The target is a DUF6378 domain-containing protein from a marine sediment metagenome, and the sequence shown may be a single domain of it. Its binding site is a mostly helical, largely hydrophobic surface with some charged and polar side chains. The binder is a 70-residue minibinder with three helices.

Target: MGQKHIEFVFDDAKKTIIQRGEERDQPDGERTIPRCVTAFNAITGHKLSNCDGWLFMEVLKKCRSVQGAYKYDDYRDGLGYAALRAEEARMEEEERQSNATAEMPVLSEEDKRIKEQYGV

Starting design: SDRDDDLSIEEARQLLRRFAHAFSGQNPGEVDPNDPDKVVEVLSRFLRQHMRSDNPEIARGAREFYDLIQ

Folding the sequences together gives this model.
């Protein structure tokens, strides 16, 4: 049944992500794609985000999956890259919120009074 | 919407082309966005040139990117 195979694909993608993380030895948080993006930006002058790097890999796998003979790995890898991009996007959002809190103070009582008094 | 939230094959090819064009300035006539193996070949050649960079961050990142796209 196709439903049984779908469960296998999710499980295999999860295992592949975990295995690749263990093999790449990220004891200090180093990740392959962020390092690739940093180098790419330094070489080309572009300002790609880490999410753009994961998206590139996902896109590459998608394009490969529709060309040539069926290759299961293209579908599994594409799913894994989408998940890694989702995690990266969450981490980037958390970093933005943390920086905004540290840089931008809570609206002062004076600012709140000004807005209320003048209706702006 | 019927395609605002869905990455179509054509959109994927356009994104792949944009990445390929960002690094194919040295060989502008070789990129075929409909052929991901050609994109990898061109990108791989570009990355190999920078594996020998005096900047260790660039050299490592180029090598890692090269290995990742094989």

At the start, the binder's first helix lies along target F40, F56 and V59. Its second runs from target C63 and R64 to I43, and its third meets target I33, R35 and M57.

All structures and changes in binding described here come from computation, with nothing measured in the laboratory. Each variant edits the parent, the best design up to that point, and is compared with it.

## Variant 1: R13W

R13W, in the binder's first helix, comes out behind in the prediction. Arginine only grazes target C63 and V66, whereas tryptophan rests against target C63 and Q67. The closer contact does not explain the loss, though the large, rigid ring may be awkward to accommodate. The parent keeps R13.

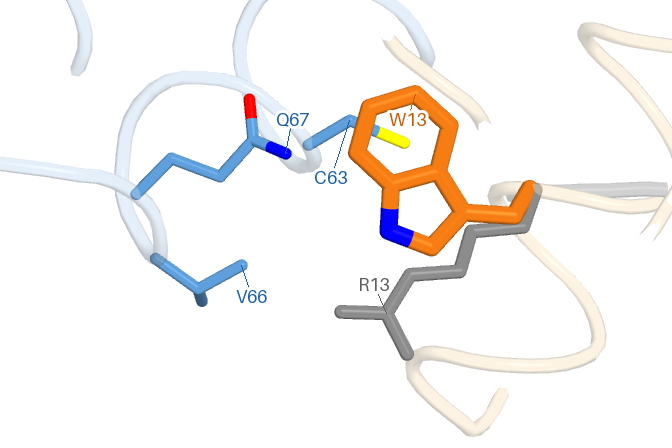
R13W beside target C63, V66 and Q67, with the old side chain gray, the new one orange and target residues blue. In every panel, a dashed line is a polar contact in that particular model; the text goes by what most predictions agree on, which may be fewer bonds.

## Variant 2: P36A

With P36A, in the second helix, predicted binding is about level. Proline sits against target C63, R64 and Q67. Alanine retains the C63 contact and makes a backbone hydrogen bond to Q67, so another small residue appears to serve. Without a gain, the edit is dropped.

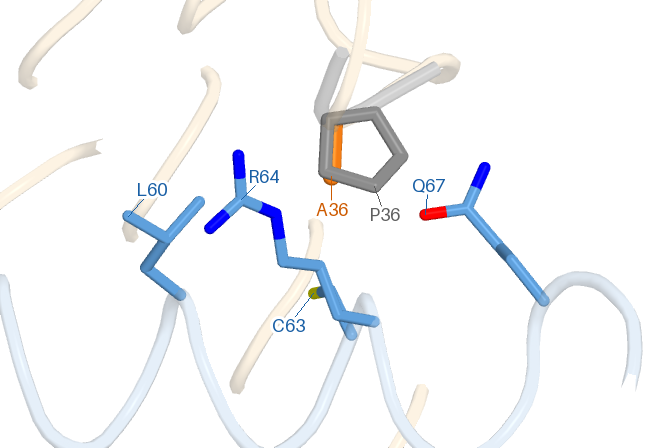
P36A with target L60, C63, R64 and Q67.

## Variant 3: R60E

The prediction hardly moves for R60E, in the third helix. The binder's arginine lies against target R35, positive charge beside positive charge. Glutamate removes that pairing but finds no lasting partner on the target. Relief from repulsion may be offset by lost contact, and R60 stays.

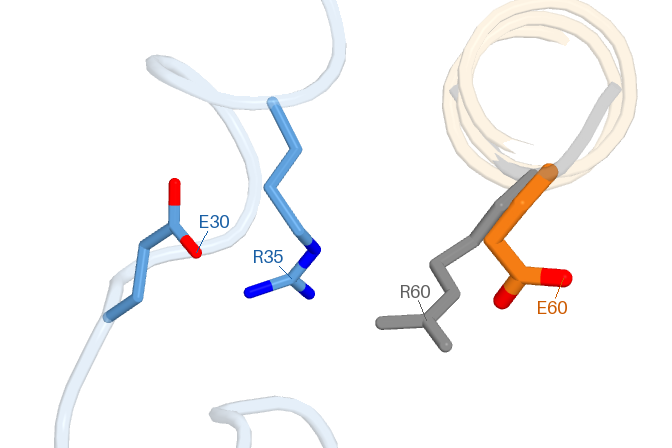
R60E with target E30 and R35.

## Variant 4: L15M

L15M, in the first helix, finishes roughly even with the parent in the prediction. Leucine touches target V59, and the longer, flexible methionine reaches target L55 too. Binder S8 also gains a hydrogen bond to target K62. These additions bring no evident benefit and are not carried forward.

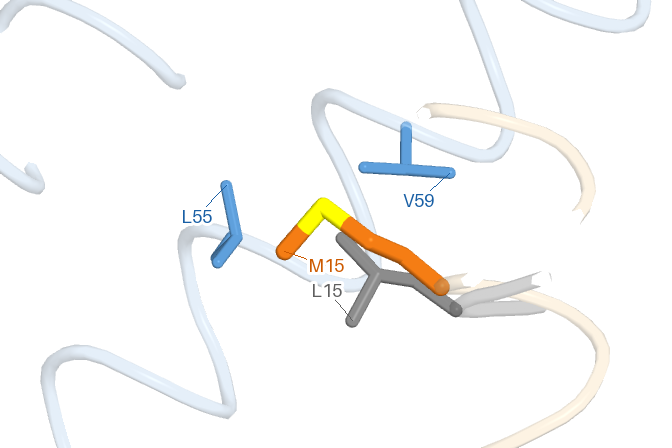
L15M with target L55 and V59.

## Variant 5: F19G

F19G falls behind in the prediction. This first-helix phenylalanine lies against target D52 and F56, while glycine only brushes F56. Removing the ring probably leaves a hollow in the interface, and glycine also tends to destabilize helices. F19 is retained.

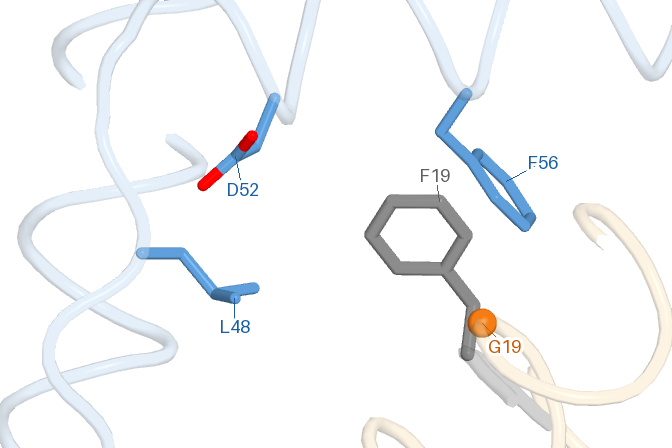
F19G with target L48, D52 and F56.

## Variant 6: Q70N

Shortening the binder's last residue with Q70N makes no real predicted difference. Glutamine has only a glancing contact with target R64, and asparagine has no consistent contact. This terminal side chain seems to contribute little, and the parent is unchanged.

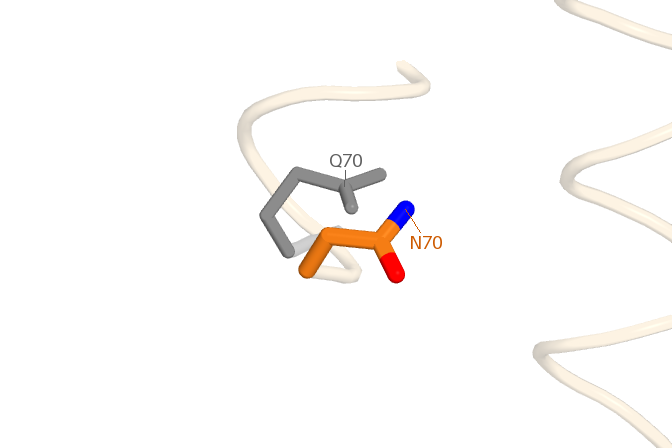
Q70N, with no target residue near enough to be drawn.

## Variant 7: A22E

A22E, in the first helix, is a draw in the prediction. Alanine nestles against target F40 and H46. Glutamate loses F40 but stays against H46 and forms a backbone hydrogen bond to it. The exchange of a hydrophobic contact for a polar one may balance out, and A22 remains.

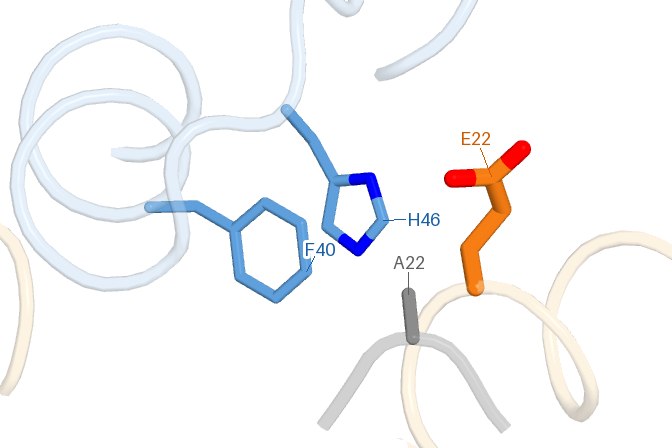
A22E with target F40 and H46.

## Variant 8: R13Y

For R13Y, predicted binding stays close to the parent's. Where arginine skims target C63 and V66, tyrosine settles against both and hydrogen-bonds to target Q67. Binder L15 gains target L55, while binder L16 loses target F56. This smaller ring is tolerated better than tryptophan, but it is not adopted.

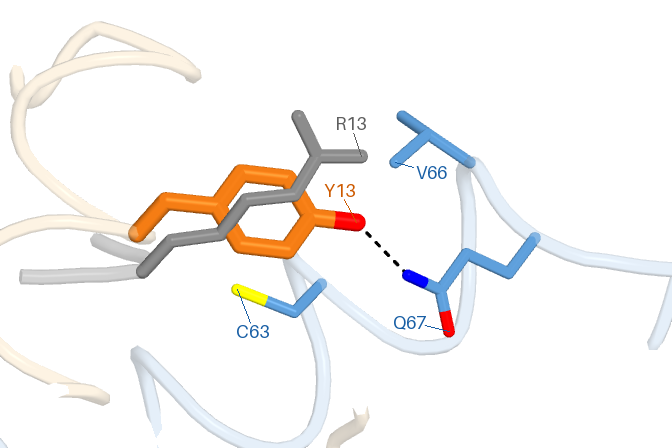
R13Y with target C63, V66 and Q67.

## Variant 9: D35Q

D35Q, in the loop before the second helix, leaves the prediction essentially unchanged. Aspartate's faint contact with target Q67 disappears with glutamine. Elsewhere, binder A12, L15 and F65 pick up target V59, L55 and F40 respectively, and binder P36 loses target R64. The reshuffling yields no net advantage, so D35 stays.

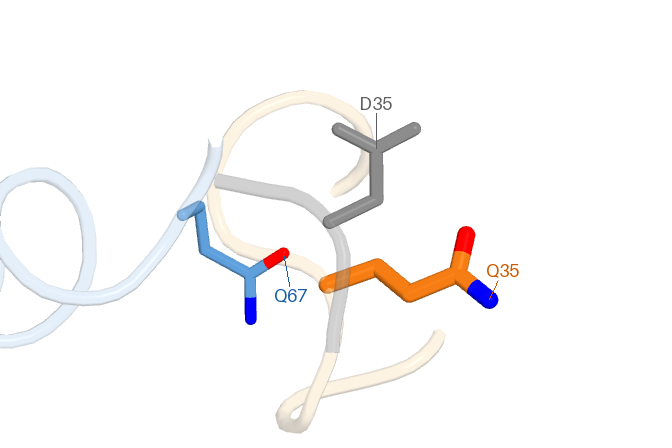
D35Q with target Q67.

## Variant 10: P36K

P36K comes out far behind in the prediction. Proline fits against target C63, R64 and Q67, but with lysine the complex cannot be modelled reliably, so its contacts are unknown. Since alanine is tolerated, a plausible cause is lysine's length, or its positive charge near target R64. The edit is discarded.

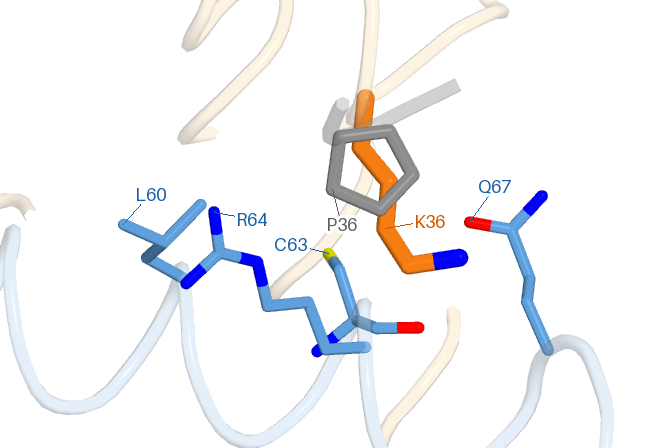
P36K laid onto the parent's pose, with target L60, C63, R64 and Q67.

## Variant 11: F19Y

The prediction puts F19Y on a par with the parent. Tyrosine preserves phenylalanine's contacts with target D52 and F56, adds target L55 and hydrogen-bonds to D52. Taken with the glycine result, this suggests that the ring is what matters and the hydroxyl adds little. The parent keeps F19.

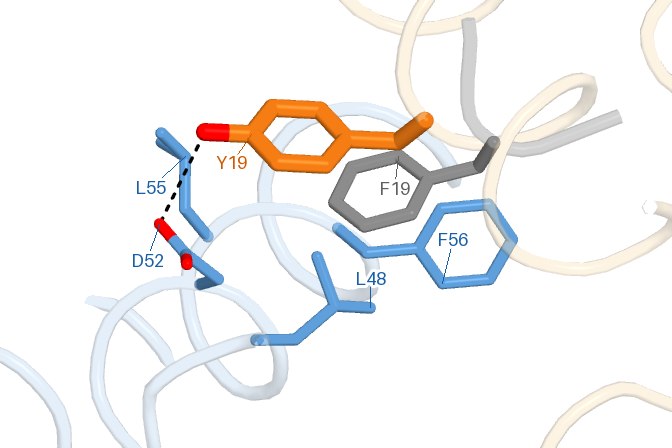
F19Y with target L48, D52, L55 and F56.

## Variant 12: R13H

R13H neither gains nor loses appreciably in the prediction. Histidine gives up arginine's light touch on target C63 and V66, and binder L16 loses target F56. Position 13 has now fared alike with closer contact and with none, so it probably supplies little of the predicted binding. R13 stays.

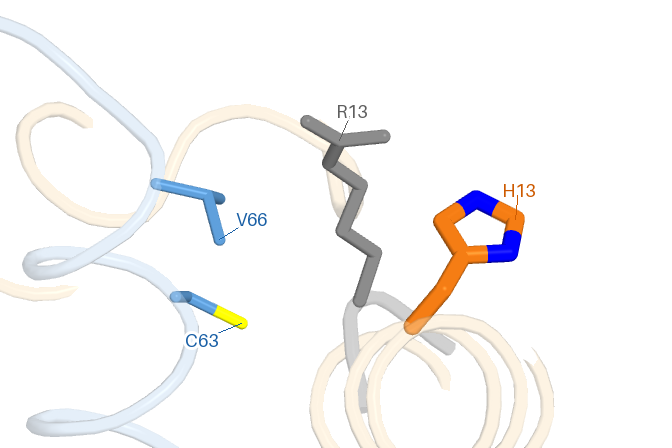
R13H with target C63 and V66.

## Variant 13: I9Q

Predicted binding holds steady with I9Q, early in the first helix. Isoleucine leans on target V66, while polar glutamine makes no persistent contact, and binder L15 gains target L55. The hydrophobic contact with V66 appears dispensable, but the edit offers no advantage and is set aside.

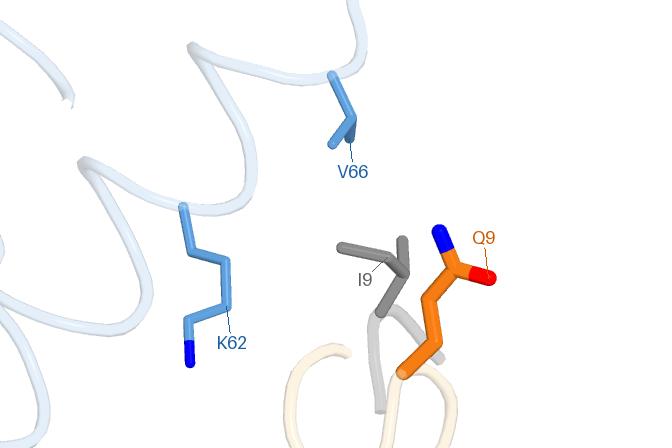
I9Q with target K62 and V66.

## Variant 14: F23L

F23L, in the first helix, comes out ahead in the prediction. Both side chains touch target F40, so the differences lie elsewhere. Binder R18 gains a salt bridge to target D52, and binder L15 and F65 gain target L55 and F40 respectively. Binder L16 loses target C63, and binder P36 loses target R64.

The smaller leucine may let the binder settle differently around F40. The L15 and F65 gains also appear with D35Q, so they are unlikely to explain the result alone. This variant becomes the parent.

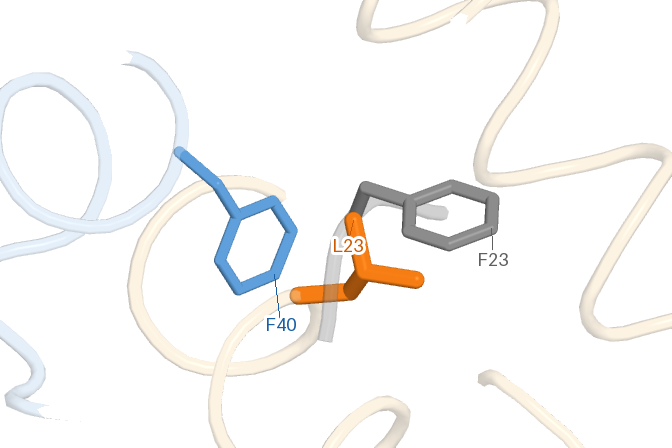
F23L with target F40.

## Variant 15: L68F

Added to the new parent, L68F ends up behind in the prediction. This third-helix leucine contacts target T32, I33 and M57. Phenylalanine keeps those and reaches target W54 and Y81 as well. Touching more need not mean fitting better, and the rigid ring may crowd a space suited to leucine. L68 is retained.

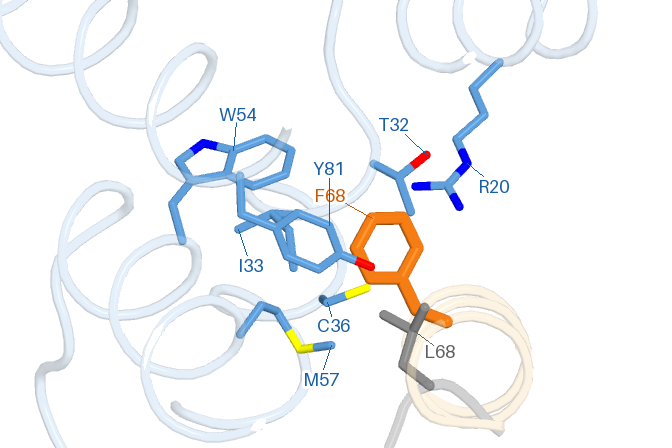
L68F with target R20, T32, I33, C36, W54, M57 and Y81.

## Variant 16: L15V

L15V moves far ahead of the F23L parent in the prediction. In that parent, leucine contacts target D52, L55, F56 and V59, and valine keeps all but V59. Binder F19 picks up target D52 and binder V39 picks up target F56, while binder F65 loses target F40.

The shorter side chain may let the helices seat more snugly around F56. That would fit the lack of gain from methionine, although it was tried in the earlier parent. The contacts alone do not account for so large a change. The edit is kept.

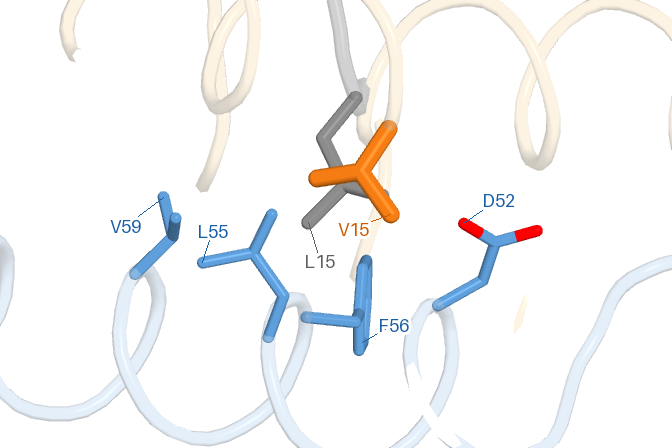
L15V with target D52, L55, F56 and V59.

## What this target wants

The best design is L15V/F23L, which comes out far ahead of the start in the prediction and has a confidently modelled interface.

Final design: SDRDDDLSIEEARQVLRRFAHALSGQNPGEVDPNDPDKVVEVLSRFLRQHMRSDNPEIARGAREFYDLIQ

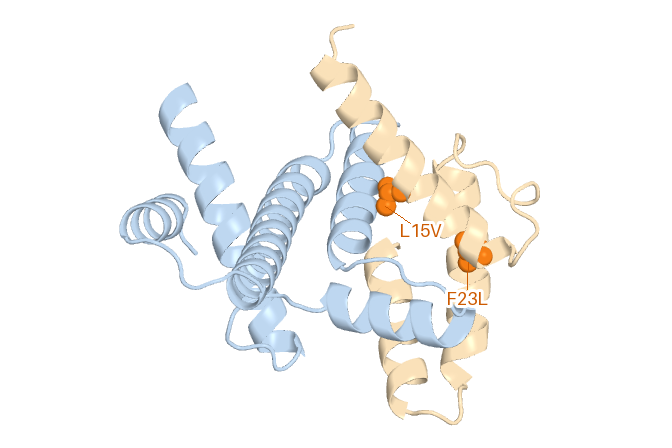
The final complex, with the target pale blue, the binder pale orange and the side chains that differ from the start as orange spheres.

The predictions favor close hydrophobic cover of target F40 and F56. Binder F19 and L43 touch both, V15, L16, V39 and F65 meet F56, and A22, L23 and F46 meet F40. Binder F46, H50 and I58 cover target I43, and salt bridges join binder R18 to target D52 and binder E64 to target R35. Many of these positions were never edited, so their importance is inferred from the model alone.

Among the binder positions tested, the predictions favor compact valine at 15, shown only alongside L23, and leucine over phenylalanine at both 23 and 68. Position 19 suits an aromatic ring, either phenylalanine or tyrosine, and position 36 a small residue such as proline or alanine. The edits tried at 9, 22, 35, 60 and 70 make little difference.

The predictions argue against glycine at 19, tryptophan at 13, phenylalanine at 68 and especially lysine at 36. Overall, they favor well-sized hydrophobic side chains at the center of the interface over extra bulk or additional hydrogen bonds.